The starting design is a 94-residue minibinder set against a largely helical surface of an XRE family transcriptional regulator from Streptomycetaceae. All structures and binding outcomes described here are computed, not measured.

Target sequence: MEDLPESVDRHILDHRIILALKAIMDASGCTLHEAIDVFGVRYEQLRRDRPDDFQVSREEYGRNVYT

Starting binder sequence: SLRRVPVRLSPEDIEIYEAVARAIRSPRAARMLRETIRRARRNGGRVVVELTPRQYEIYEFGRRRFGGMGSDAQFVALGIFVAEEEAEAARAAQ

Backbone model:
Amino acid sequence: MEDLPESVDRHILDHRIILALKAIMDASGCTLHEAIDVFGVRYEQLRRDRPDDFQVSREEYGRNVYT
Amino acid sequence: SLRRVPVRLSPEDIEIYEAVARAIRSPRAARMLRETIRRARRNGGRVVVELTPRQYEIYEFGRRRFGGMGSDAQFVALGIFVAEEEAEAARAAQ
């Protein structure tokens, strides 16, 4: 079970993915793969619990630029 | 051998690079991030970053998993800081 710093939530809400991942890895001492899974779980929790705190929509957050 | 990755650093990318450089504990990785910013500023935001094979592998992994959520420049920063975290962990374990 992760006891994540509050800064992780702020980074996720502010669309600062790299800083969120670094904060997760620093707090948990985990691998990048593990940090990505933690991010995904927390991201969905924040979308449910604090939708109005996000700076961008779900679509803008995950906008696919693979072309 | 080093892998060359051309990227463009937006103002947002520069802010992220600066924030990562402040938080990272390796002087070597922090210097690489700051030098990348300096070079990008001199060339209209464009810079070619030379990554080790491990940094490049992490950069590509991040692009594959998060490509729609960040810029190529941000995934380069991911490669730099994660590879340094791995190297620090390996040294501490020896």

Binder helix 1 lies against target Leu19 and Lys22, and its Glu15 forms a salt bridge with target Arg16. Helix 3 presents Phe61 and Phe66 to the surface around target Ile36, while helix 4 covers target Ile18, Lys22, Met25 and Leu32. In the loop between these last two helices, binder Gly68 and Met69 make backbone hydrogen bonds to target Arg63 and His15, respectively.

## Phe66Leu

Leucine in place of binder Phe66 brings a large improvement in predicted affinity over the starting design. Both side chains reach from helix 3 to target Ile17, Ile36 and Phe39, so the smaller, more flexible leucine may simply fit this hydrophobic patch better. Elsewhere, binder Arg65 gains a salt bridge with target Asp37 and binder Phe75 meets target Ile17, while binder Ala23 leaves target Lys22. This mutant becomes the current lead.

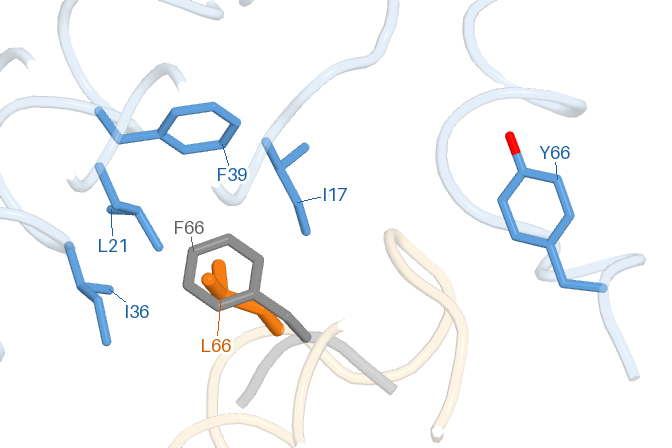
Binder Phe66 (gray) and its leucine replacement (orange), with target Ile17, Leu21, Ile36, Phe39 and Tyr66 (blue). Dashes in these pictures mark polar contacts in a single prediction; the description keeps to bonds found in a majority of the models.

## Ile16Glu

The mutant with glutamate in place of binder Ile16 is predicted to be an equivalent binder. In helix 1, isoleucine rests against target Arg16. Glutamate keeps that contact, extends to target Ile18 and Leu19, and hydrogen bonds to the target backbone from Ile17 to Leu19. Losses elsewhere, including binder Glu15's salt bridge with target Arg16, may offset these gains. The edit is not kept.

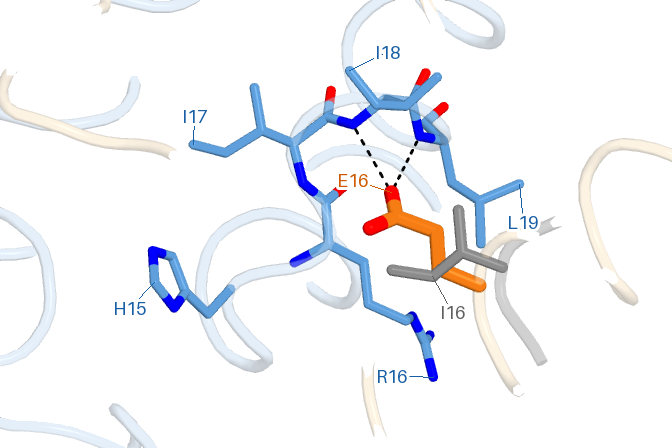
Glutamate in place of binder Ile16, with target His15 through Leu19.

## Leu66Lys

With lysine in place of binder Leu66, modelled binding strength is far lower than for the current lead. Leucine sits against target Ile17, Ile36 and Phe39, but the mutant cannot be placed reliably on the target, so its contacts are unknown. Burying a charge in this nonpolar patch is probably costly. Leu66 stays.

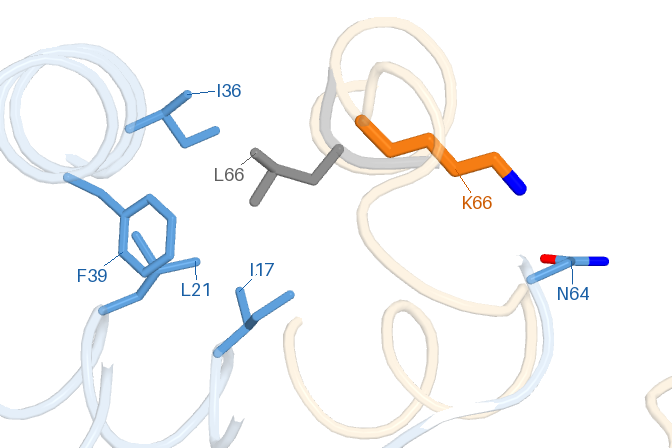
Lysine in place of binder Leu66, with target Ile17, Leu21, Ile36, Phe39 and Asn64.

## Gly70Thr

Threonine in place of binder Gly70 leaves the predicted interaction essentially undisturbed. The loop glycine only grazes target Ile17 and Asn64, and threonine is similarly peripheral to target Ile18, Asn64 and Val65. Binder Asp72 gains contact with target Thr67, while binder Leu66 and Phe75 lose target Ile17. The current lead is unchanged.

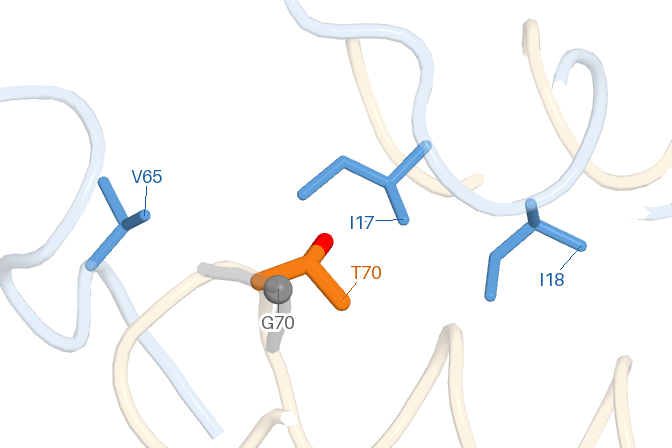
Threonine in place of binder Gly70, with target Ile17, Ile18 and Val65.

## Glu12Phe

Phenylalanine in place of binder Glu12 is expected to strengthen the complex. The glutamate in helix 1 has no consistent partner on the target, whereas the ring lies against target His15 and Arg16. Aromatic rings pair well with the flat groups of histidine and arginine, which plausibly explains the gain. This mutant, carrying Phe12 and Leu66, becomes the current lead.

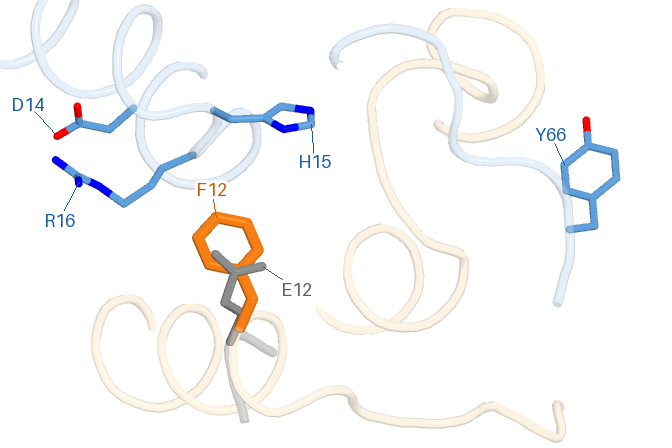
Phenylalanine in place of binder Glu12, with target Asp14, His15, Arg16 and Tyr66.

## Arg63Phe

Phenylalanine in place of binder Arg63 makes for a binder of about the same predicted strength. In this background, neither residue at this helix 3 position engages the target consistently. Contact with target Met25 merely passes from binder Val82 to Phe81. The edit is not carried forward.

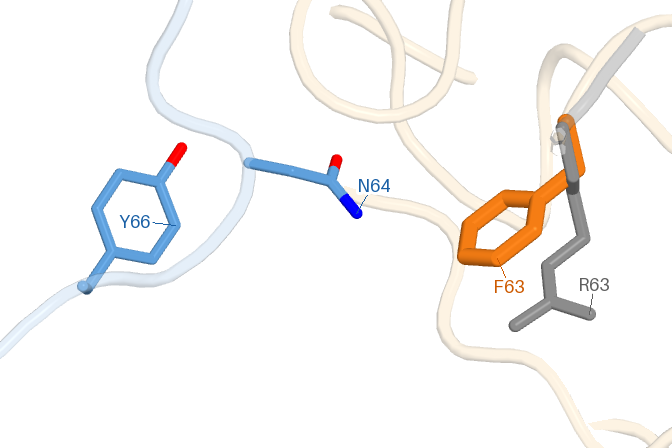
Phenylalanine in place of binder Arg63, with target Asn64 and Tyr66.

## Met69Ser

Serine in place of binder Met69 causes a steep decline in predicted affinity from the current lead. Methionine extends from the loop into an aromatic cluster of target Phe39, Tyr43 and Tyr61. Serine preserves the backbone hydrogen bond to target His15 but reaches only Tyr61 within the cluster, suggesting that the long nonpolar side chain is an important anchor. Met69 is retained.

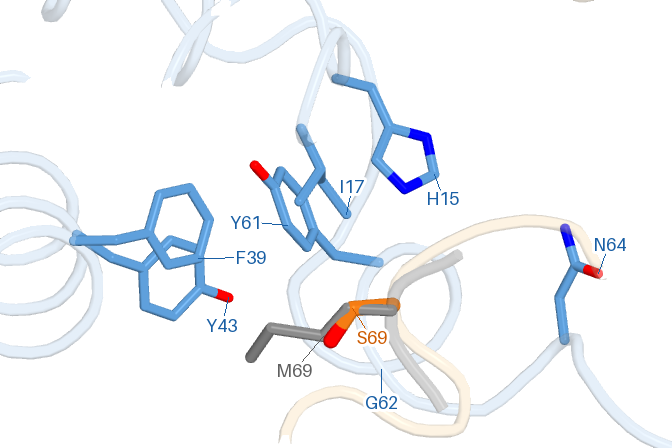
Serine in place of binder Met69, with target residues including His15, Phe39, Tyr43 and Tyr61.

## Ile16Arg

For arginine in place of binder Ile16, the computed verdict is an impaired binder. Like isoleucine, it contacts target Arg16, and it adds hydrogen bonds to the backbone of target Asp14 and His15. However, it brings a positive charge close to that target arginine, which also loses contact with binder Phe12. Repulsion is a reasonable explanation, since glutamate is tolerated here. Ile16 stays.

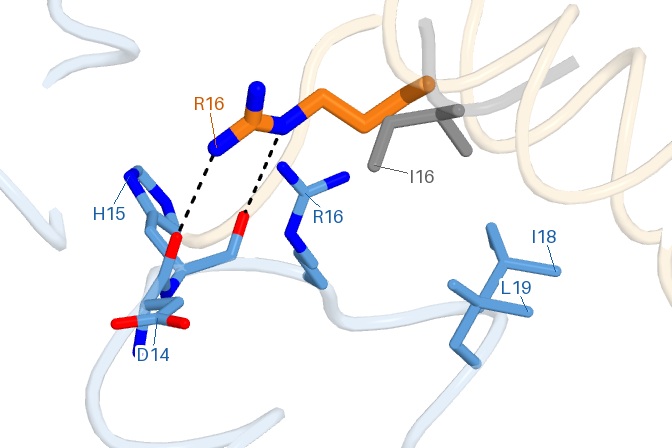
Arginine in place of binder Ile16, with target Asp14, His15, Arg16, Ile18 and Leu19.

## Gln74Tyr

Predicted binding strength with tyrosine in place of binder Gln74 is far below that of the current lead. Glutamine in helix 4 touches target Ile18, while tyrosine contacts both Ile17 and Ile18 and hydrogen bonds to their backbone. Meanwhile, binder Phe12, Ala19 and Ile24 lose target Arg16, Leu19 and Lys22, respectively. The bulky ring may gain its contacts by unsettling helix 1 and the following loop. The edit is dropped.

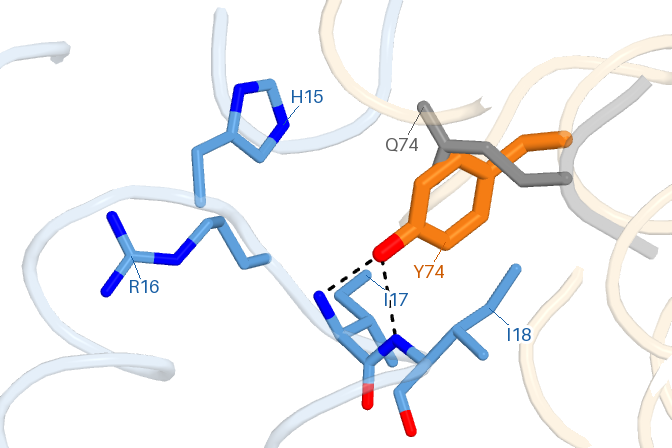
Tyrosine in place of binder Gln74, with target His15 through Ile18.

## Gln74Val

With valine in place of binder Gln74, the modelled interaction is severely undermined. Valine still touches target Ile18, but binder Gly68 loses its backbone hydrogen bonds to target Arg63 and Asn64, and binder Phe12 leaves target Arg16. Bulk alone cannot explain both replacements; glutamine's slender, polar side chain may better accommodate the surrounding interface. Gln74 remains.

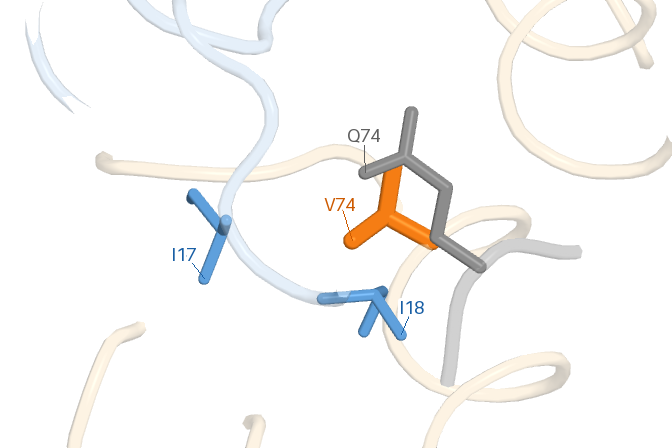
Valine in place of binder Gln74, with target Ile17 and Ile18.

## Arg25Leu

Leucine in place of binder Arg25 is expected to weaken the complex greatly. The loop arginine lies near the like charge of target Lys22, while leucine finds no stable partner, and binder Phe75 loses target Ile17. Removing a repulsion would ordinarily help, so the contacts do not explain this result. The current lead keeps Arg25.

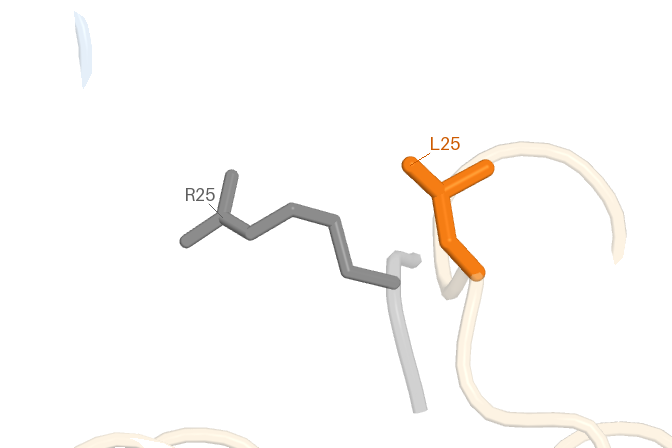
Leucine in place of binder Arg25, with the old binder superimposed on the new pose.

## Ser71His

Histidine in place of binder Ser71 is predicted to make a much worse binder. The loop serine only brushes target Asn64, whereas histidine rests on target Tyr66. Binder Gln74 gains a hydrogen bond to the backbone of target Ile17, but binder Gly68 loses its bond to target Asn64, and binder Met69 leaves target Phe39. The larger residue may shift the loop from its seat. Ser71 is kept.

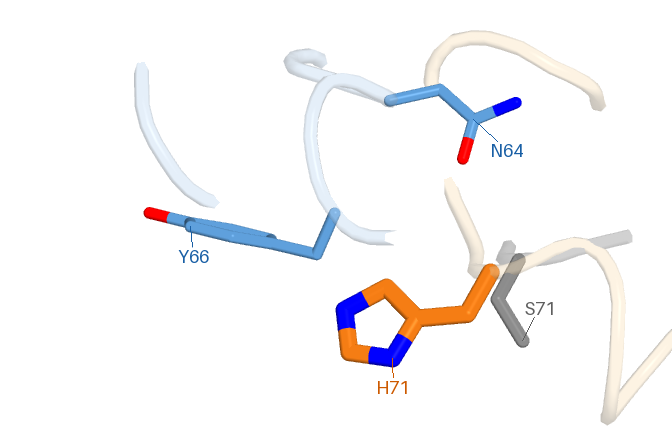
Histidine in place of binder Ser71, with target Asn64 and Tyr66.

## Gly67Thr

Threonine in place of binder Gly67 produces a large decline in computed affinity. Glycine makes only marginal contact with target Asn64, threonine has no regular partner, and binder Phe75 loses target Ile17. These small changes do not account for the decline, though an effect on loop shape is possible. The current lead stands.

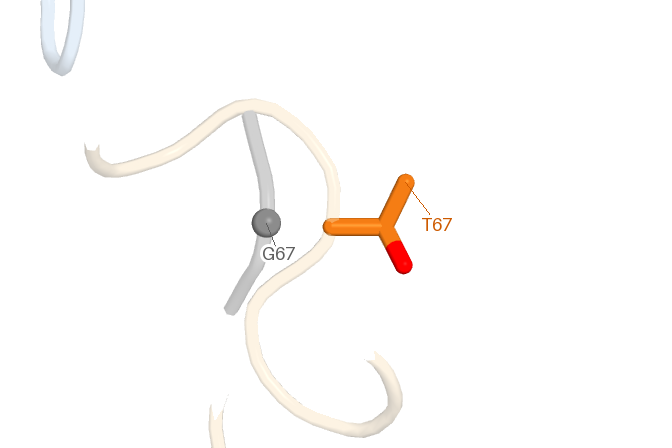
Threonine in place of binder Gly67, with no target residue near enough to show.

## Phe61His

The mutant with histidine in place of binder Phe61 is modelled as a comparable binder. From helix 3, phenylalanine covers target Leu32, His33 and Ile36. Histidine gives up Ile36 but keeps the others and hydrogen bonds to His33, apparently an even trade of nonpolar contact for a polar one. The edit is not adopted.

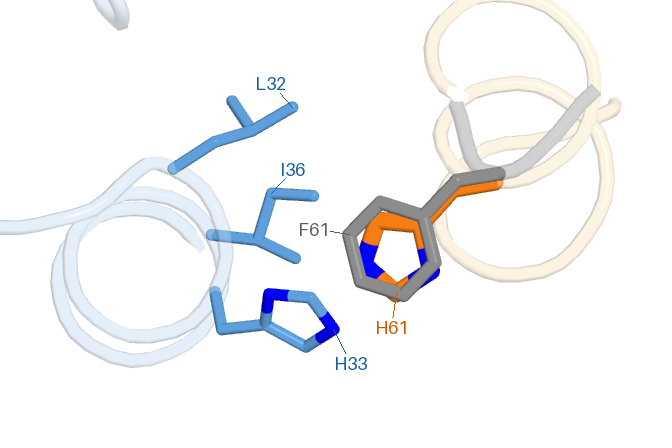
Histidine in place of binder Phe61, with target Leu32, His33 and Ile36.

## Gly70Met

With methionine in place of binder Gly70, predicted binding strength is higher than for the current lead. Where glycine hardly meets the target, methionine lies across target Ile17 and Ile18. Its length probably lets it cover hydrophobic surface that threonine cannot. Binder Val20, Ala23 and Phe81 also gain contacts, while Phe12, Gln74 and Phe75 lose some. This mutant becomes the current lead.

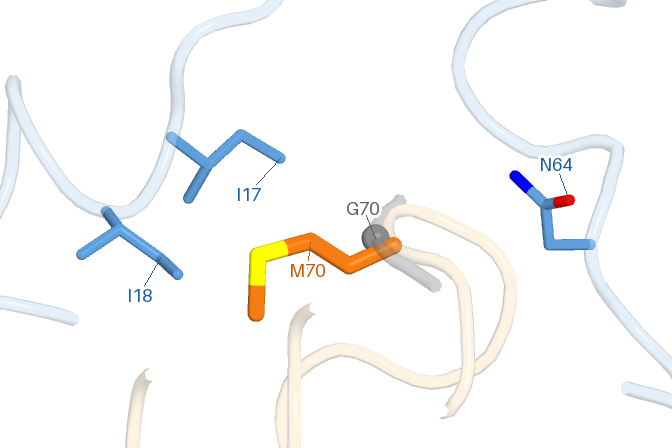
Methionine in place of binder Gly70, with target Ile17, Ile18 and Asn64.

## Gly67Pro

Proline in place of binder Gly67 leaves the computed interaction about as strong as before. With binder Met70 present, neither residue holds a contact with the target. Tolerance of rigid proline argues against a simple need for glycine's flexibility, although threonine is assessed in a different background. The edit is not kept.

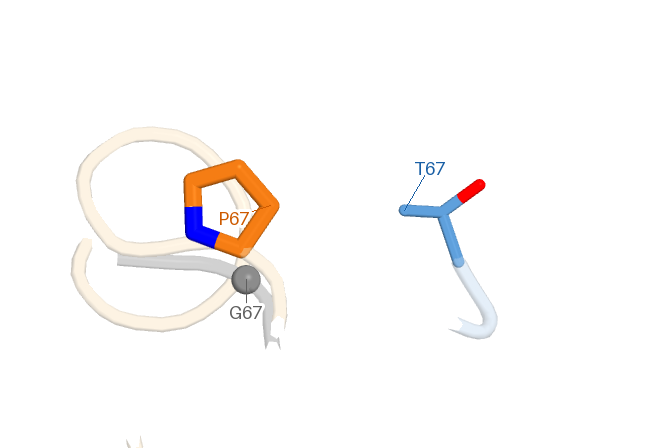
Proline in place of binder Gly67, with target Thr67.

## Overall design and target preferences

The best design of the series combines Phe12, Leu66 and Met70. It is predicted to bind far better than the starting design, with a confidently modelled interface.

Final binder sequence: SLRRVPVRLSPFDIEIYEAVARAIRSPRAARMLRETIRRARRNGGRVVVELTPRQYEIYEFGRRRLGGMMSDAQFVALGIFVAEEEAEAARAAQ

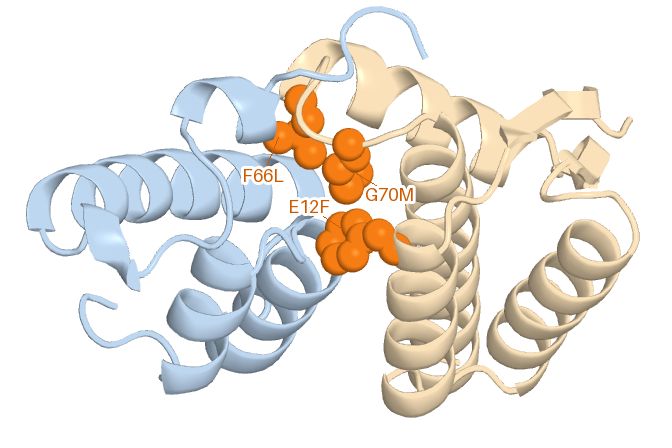
The final complex, with the target pale blue, the binder pale orange and side chains that differ from the start as orange spheres.

The predictions favor nonpolar side chains matched in shape to each target patch. These are leucine at binder position 66 against target Ile36 and Phe39, methionine at 69 among target Phe39, Tyr43 and Tyr61, methionine at 70 over target Ile17 and Ile18, and an aromatic ring at 12 beside target His15. Around them, binder Gly68 bonds to the target backbone, binder Arg65 pairs with target Asp37, and binder Leu78, Phe81 and Val82 supply hydrophobic contact from helix 4. Binder position 61 accepts phenylalanine or histidine.

On the binder, the predictions disfavor positive charge at 16 or 66, a short polar residue at 69, and threonine at 67. They also favor keeping Arg25, Ser71 and Gln74, where every replacement tried sharply lowers predicted binding even though the original residues make little direct contact with the target.